Interviewer: The target is an MPN domain-containing protein: MRIRRLAFEAIQAHGAEGYPNEICGIMLGPLGQGERAVTEVRRARNIIVERSRDRYEIDPLDQIRIQREADAAGLDIVGYYHSHPDHPARASVFDTERAWAGYVYVIVSVENGKPVDANAFVAEKDGGPFHPDALEIT

The starting binder is a nanobody: QVQLQESGGGLVQAGGSLRLSCTTSGFDFSLAINSWFRQAPGEEREFVGRISLSGNRTRYADSVKGRFTISRDNAKNTFYLQMNSLKTEDTAVYYCAALDLLRFKHYWGQGTQVTVSS

Computed backbone of the complex, before any changes:
Amino acid sequence: MRIRRLAFEAIQAHGAEGYPNEICGIMLGPLGQGERAVTEVRRARNIIVERSRDRYEIDPLDQIRIQREADAAGLDIVGYYHSHPDHPARASVFDTERAWAGYVYVIVSVENGKPVDANAFVAEKDGGPFHPDALEIT
Amino acid sequence: QVQLQESGGGLVQAGGSLRLSCTTSGFDFSLAINSWFRQAPGEEREFVGRISLSGNRTRYADSVKGRFTISRDNAKNTFYLQMNSLKTEDTAVYYCAALDLLRFKHYWGQGTQVTVSS
Repeated sequence: MRIRRLAFEAIQAHGAEGYPNEICGIMLGPLGQGERAVTEVRRARNIIVERSRDRYEIDPLDQIRIQREADAAGLDIVGYYHSHPDHPARASVFDTERAWAGYVYVIVSVENGKPVDANAFVAEKDGGPFHPDALEIT
Repeated sequence: QVQLQESGGGLVQAGGSLRLSCTTSGFDFSLAINSWFRQAPGEEREFVGRISLSGNRTRYADSVKGRFTISRDNAKNTFYLQMNSLKTEDTAVYYCAALDLLRFKHYWGQGTQVTVSS
């Protein structure tokens, strides 16, 4: 995948501001620029209040709002991101089981309030397995 | 009960056209994003294209761009894949997928066979 530097920095800022809670959001890209090209991101609310360090679920109202904003802006949903506070940037079982084919997933590790690592993944099929996708910041 | 049912597959000669339909029920169609995928024998399932909620934004894999068109009819709760200028390499099982934004769930049809003969 490719992600604009400002969009990646926005993911990192979101992870740091939300620490020690797990945060999530949506990655957007322009139509026709090849697959997995991310130019913008949108924050979403994580509705999982239990075990907020390795689980997330995007608020459906935020998903709908962001999809409508993307349509109006000529953007498409490319994938999703979330943070792992004090945990590696590796997909959990929960992350893998909820993954969809056709989307890219970025996990940012936030250690002691600081973003320290990030990895991208794609699912072979719904529910995984996940495969690493090279994360290129442009 | 959620259902996605593909139809319109079959045998077609190279250079020909087919239109696939994906009839849906059991979720709010107006809050669903359609994606199409295909899987050739012995290969992994590949992305074909996606259409937005409004139907005014589409994205295609490079292998089908300019030949395939995705559309949606909200009155009929149906997604379409128009396939033109078909090649033998397009031979695959084609799958309709829907992302239900309200329930945050991804649904799949059973697939329909498309066979392109030379």

Where does it sit?

Designer: The site spans a target helix carrying Gln63, Ile64, Gln67 and Asp71, a strand bearing Asp76, and loops presenting Trp100, Tyr103 and Asp126. Numbering is sequential along each chain, not an antibody scheme. Every structure and every verdict on binding here is computed rather than measured.

Interviewer: What does S54G do in the binder's CDR2 loop?

Designer: The predicted effect is neutral, so the starting design remains the baseline, the best so far. Ser54 only grazes target Asp71, and glycine makes no lasting contact, so there is probably little to lose.

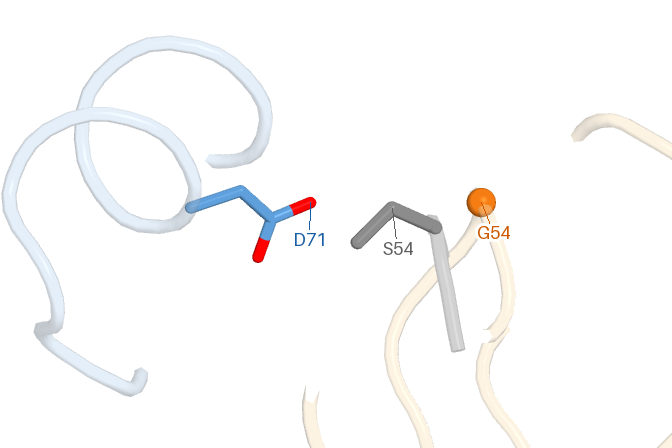
S54G near target Asp71, with the old side chain gray, the new one orange and target residues blue. Each close-up shows one of several predicted models, with close polar atoms joined by dashes; the text follows the consensus of the predictions, so the two can differ.

Interviewer: And R57N with T58V, in the same loop?

Designer: The pair is computed to be strongly favorable and becomes the baseline. Arg57 rests against target Leu31 and Gly74; Asn57 keeps the Leu31 contact and hydrogen-bonds to the target's Asp71 backbone. Binder Ser52 and the Ser54 backbone also gain bonds to Asp71. Position 58 stays peripheral. The shorter amide may let the loop settle against the helix, though neither substitution is isolated.

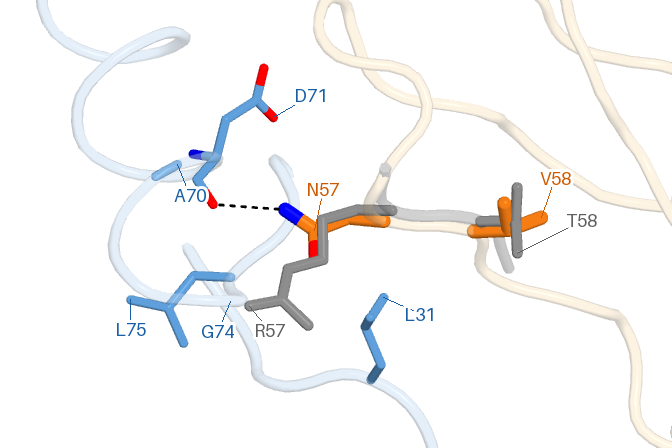
R57N and T58V with target Leu31, Asp71 and Gly74.

Interviewer: How about L31I, I33A, V58T and L99I together?

Designer: The predicted effect is strongly negative. In CDR1, Ile31 meets target Ile64 more closely than leucine does, but Ala33 loses isoleucine's contact with target Gln67. Thr58 stays marginal, and Ile99 in CDR3 keeps target Trp100 and Tyr103. Lost packing at 33 may contribute, but the blame cannot be apportioned.

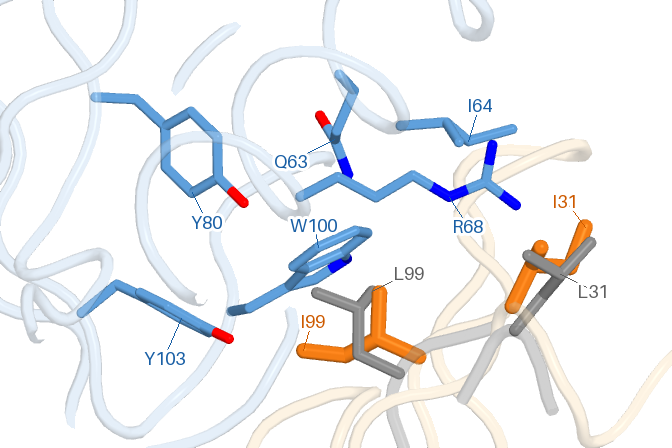
L99I and L31I with target Ile64, Trp100 and Tyr103.

Interviewer: What about L31S, V58T, L99P and H106R?

Designer: They are computed to be highly unfavorable, and the binder cannot be placed reliably. In the baseline, Leu99 lies against target Trp100 and Tyr103, while His106 hydrogen-bonds to target Asp126. Proline could distort CDR3, but that is conjecture.

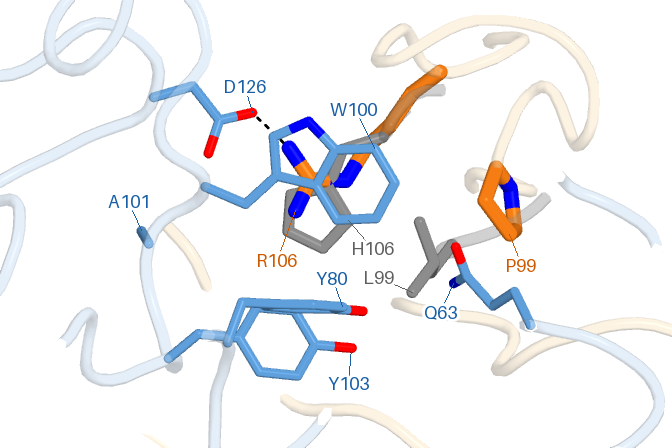
H106R and L99P with target Trp100, Tyr103 and Asp126.

Interviewer: And S52V, S54D, V58Y and H106Y?

Designer: The predicted effect is large and negative, with no dependable pose. Binder Ser52 and the Ser54 backbone ordinarily bond to target Asp71. Valine lacks serine's hydroxyl and aspartate brings a like charge, so either might disturb that arrangement.

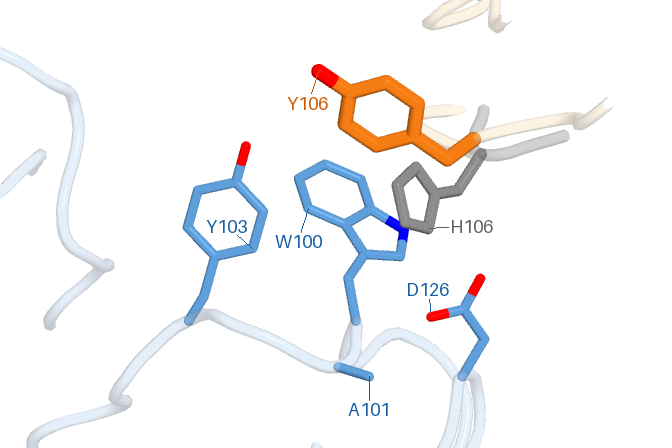
H106Y with target Trp100, Tyr103 and Asp126.

Interviewer: How do R50N, N57L, F104Y and H106Y fare?

Designer: This design is computed to be very unfavorable, and its placement is uncertain. It removes binder Arg50, the salt-bridge partner of target Asp76, and alters side chains facing target Asp71 and Trp100. Any of these could matter.

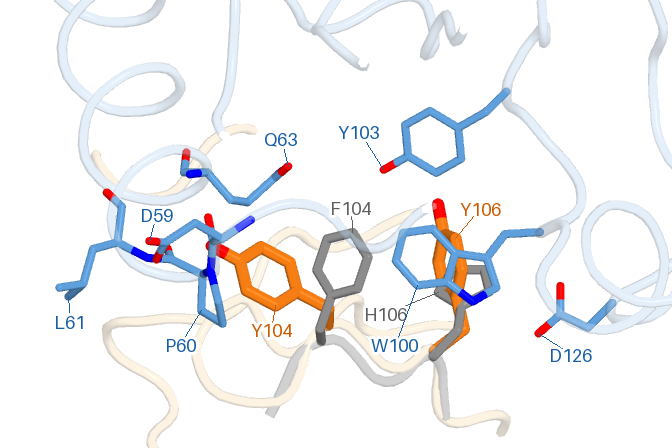
F104Y and H106Y overlaid on the baseline pose, with target Gln63, Trp100 and Asp126.

Interviewer: What does R50M do alone?

Designer: Its predicted effect is negative. Arg50, in CDR2, pairs with target Asp76 and hydrogen-bonds to the backbones of target Ile77 and Gly102. Methionine preserves only the packing against target Tyr103, suggesting that a long nonpolar chain cannot replace arginine's charged, hydrogen-bonding tip.

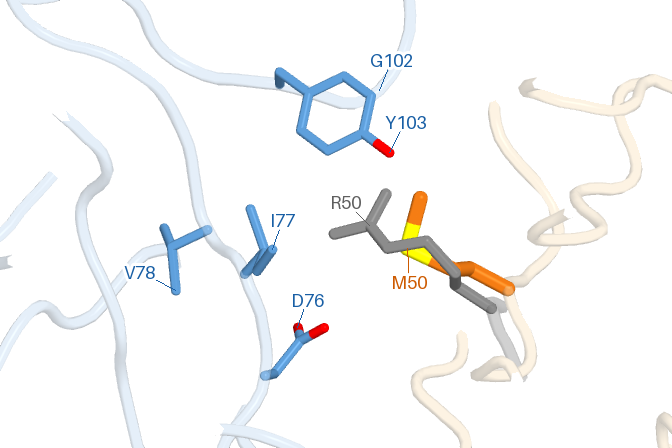
R50M with target Asp76, Ile77, Gly102 and Tyr103.

Interviewer: And L99I by itself?

Designer: It is computed to be favorable and is carried forward. Both isomers lie against target Trp100 and Tyr103, and binder Ser52 loses its bond to target Asp71, so the contacts don't explain the gain. A losing combination can evidently conceal a helpful substitution.

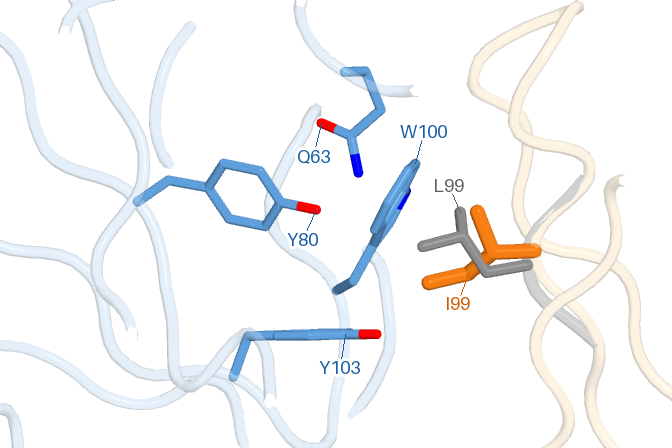
L99I with target Tyr80, Trp100 and Tyr103.

Interviewer: What happens with S52H and H106V?

Designer: The predicted effect is sharply negative, leaving no trustworthy pose. Histidine may crowd the spot where Ser52 skims target Gln67 and Asp71, and valine cannot reproduce the His106 hydrogen bond to target Asp126.

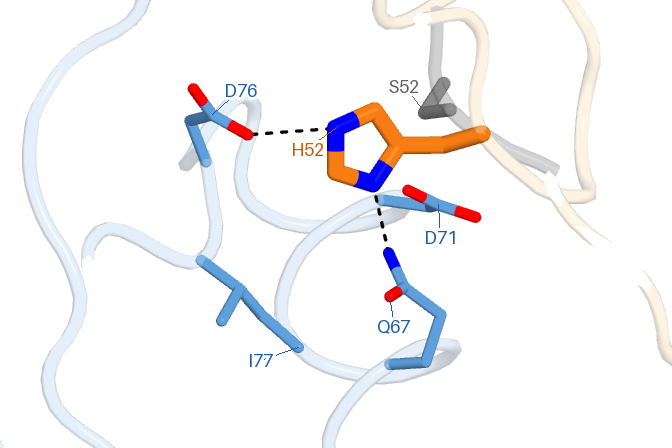
S52H with target Gln67, Asp71 and Asp76.

Interviewer: And with S54G, N57S, V58I and H106F?

Designer: That set is computed to be strongly unfavorable, and its contacts are unresolved. Serine may fall short of the target Asp71 backbone that Asn57 reaches, while phenylalanine offers no side-chain donor for target Asp126.

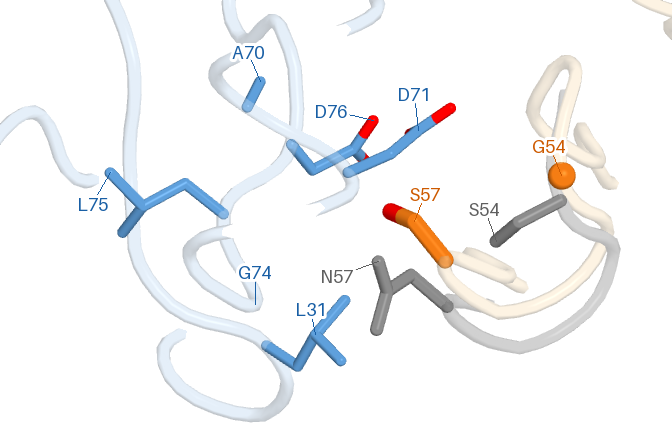
N57S and S54G with target Leu31, Asp71 and Gly74.

Interviewer: What about F104Q, in CDR3?

Designer: The predicted effect is positive, making this the baseline. Phe104 nestles among target Ile58, Gln63, Tyr80 and Trp100. Glutamine keeps Trp100, meets target Pro60 and hydrogen-bonds to the Ile58 backbone. Satisfying that backbone plausibly outweighs losing the ring.

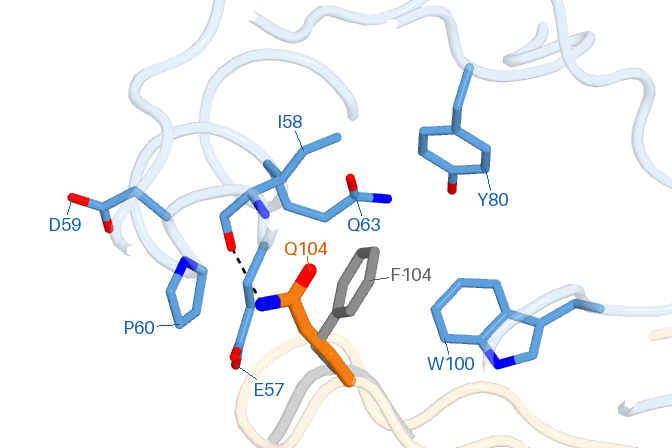
F104Q with target Ile58, Pro60 and Trp100.

Interviewer: How does V58M fare?

Designer: It is computed to be unfavorable. Either side chain only brushes target Leu31, but binder Phe47, Asn57 and Arg59 lose contact with target Glu35, Gly74 and Leu31, respectively. The cost may therefore be indirect, through how neighboring residues sit.

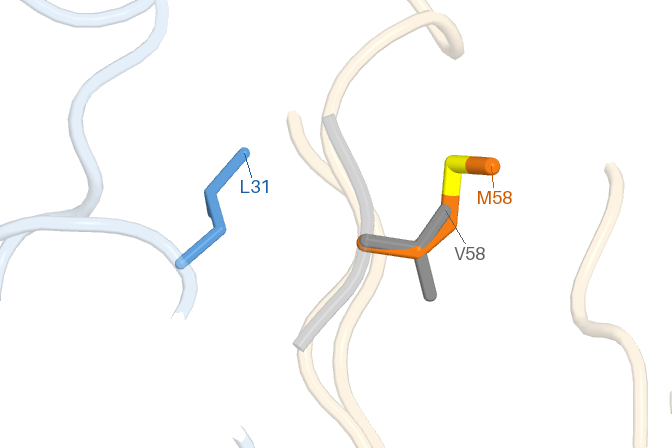
V58M beside target Leu31.

Interviewer: And I33V, I99L, L102S and H106R together?

Designer: Their predicted effect is positive, and all are carried forward. Val33 keeps target Gln67, Leu99 keeps target Trp100 and Tyr103, and position 102 stays peripheral. Arg106 retains histidine's Trp100 contact, forms a salt bridge with target Asp126 in place of a hydrogen bond, and bonds to the target's Ala101 backbone. That charge pairing is a plausible contributor, but it isn't isolated, and H106R also appears in an earlier losing combination.

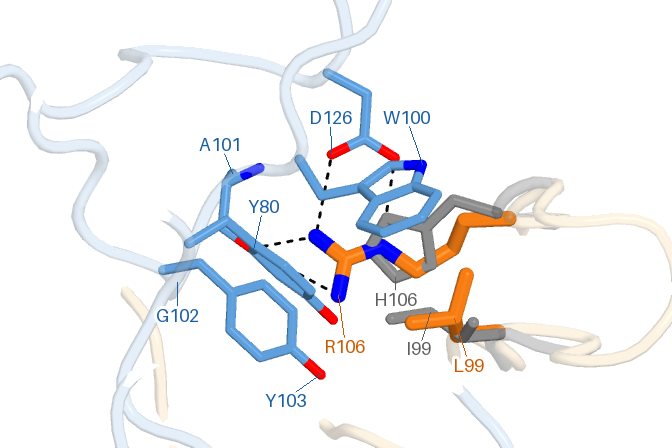
H106R and I99L with target Trp100, Ala101, Tyr103 and Asp126.

Interviewer: What if S102L restores that leucine?

Designer: The computed effect is neutral, so serine stays. Ser102 skims target Pro60 and Ile64. Leucine leans on Ile64, but binder Gln104 loses its bond to the target Ile58 backbone, perhaps canceling the benefit.

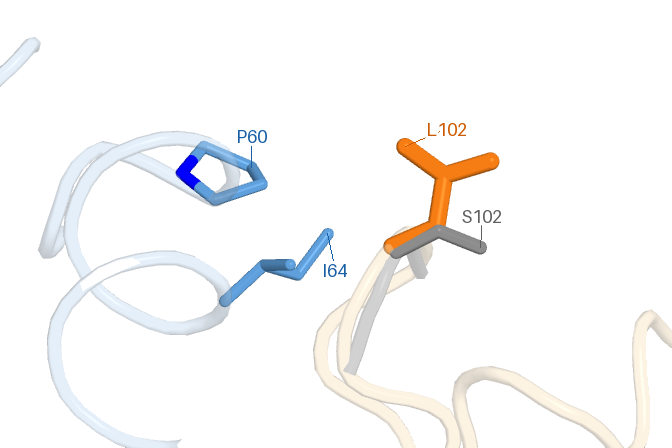
S102L with target Pro60 and Ile64.

Interviewer: How about R59H, Q104L, K105I and R106W?

Designer: They are computed to be highly unfavorable, with no reliable placement. Lys105 hardly meets the target, but binder Arg59 and Arg106 form salt bridges with target Asp76 and Asp126, and Gln104 bonds to target backbone. Removing those polar groups together probably costs too much.

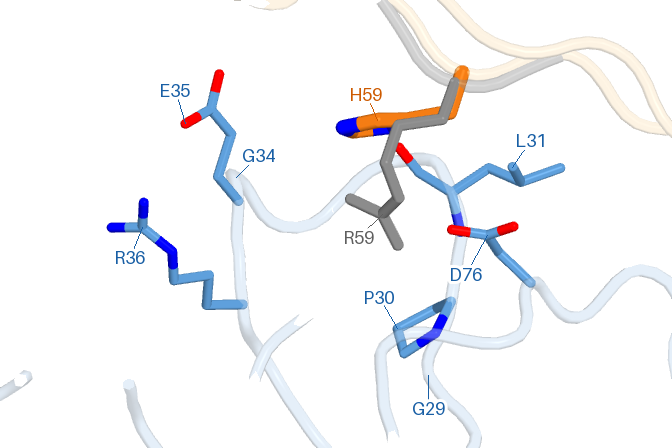
R59H overlaid on the baseline pose, with target Pro30, Gly34 and Asp76.

Interviewer: And V33F, in CDR1?

Designer: The predicted effect is negative. Both residues contact target Gln67. Binder Ser54 and Asn57 gain hydrogen bonds to target Asp71, yet binder Leu53, Ser54 and Leu99 lose packing against target Gln67, Asp71 and Tyr103, respectively. The bulky ring may displace its neighbors.

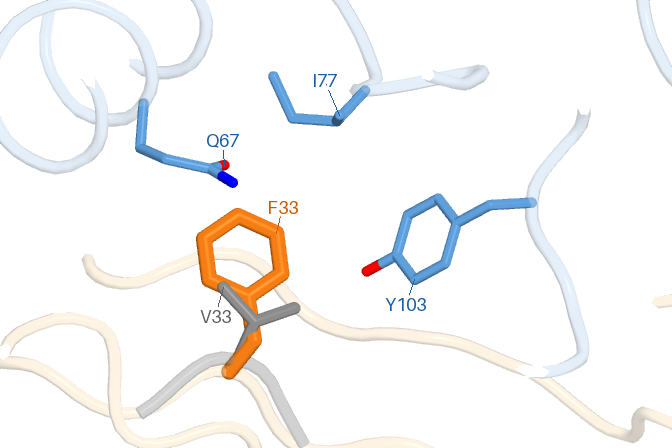
V33F with target Gln67, Ile77 and Tyr103.

Interviewer: Which design ranks highest overall?

Designer: The one carrying I33V, R57N, T58V, L102S, F104Q and H106R, computed to be far more favorable than the start, with a confidently modeled interface: QVQLQESGGGLVQAGGSLRLSCTTSGFDFSLAVNSWFRQAPGEEREFVGRISLSGNNVRYADSVKGRFTISRDNAKNTFYLQMNSLKTEDTAVYYCAALDLSRQKRYWGQGTQVTVSS

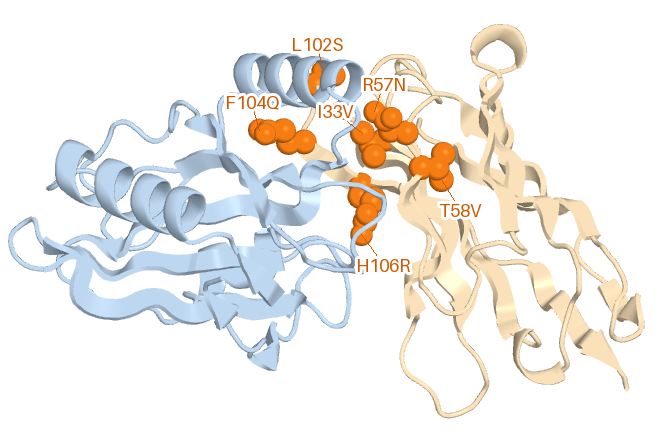
The whole complex, target pale blue and binder pale orange, with side chains that differ from the start as orange spheres.

Interviewer: What does this target want from a binder?

Designer: The predictions favor arginines facing its aspartates: binder Arg50 and Arg59 at target Asp76, and binder Arg106 at target Asp126. They also favor amides that reach target backbone, Asn57 to Asp71 and Gln104 to Ile58. Among these, only Arg50 and Gln104 are supported by single substitutions.

For packing, they favor leucine or isoleucine at binder position 99 against target Trp100 and Tyr103, and valine or isoleucine at 33 against target Gln67. Binder Leu101 and Trp108 also line the interface but are never varied, while 102 accepts serine or leucine.

They argue against methionine at 50 or 58, phenylalanine at 33, and replacing several hydrogen-bonding or salt-bridging side chains at once with ones unlikely to keep those bonds.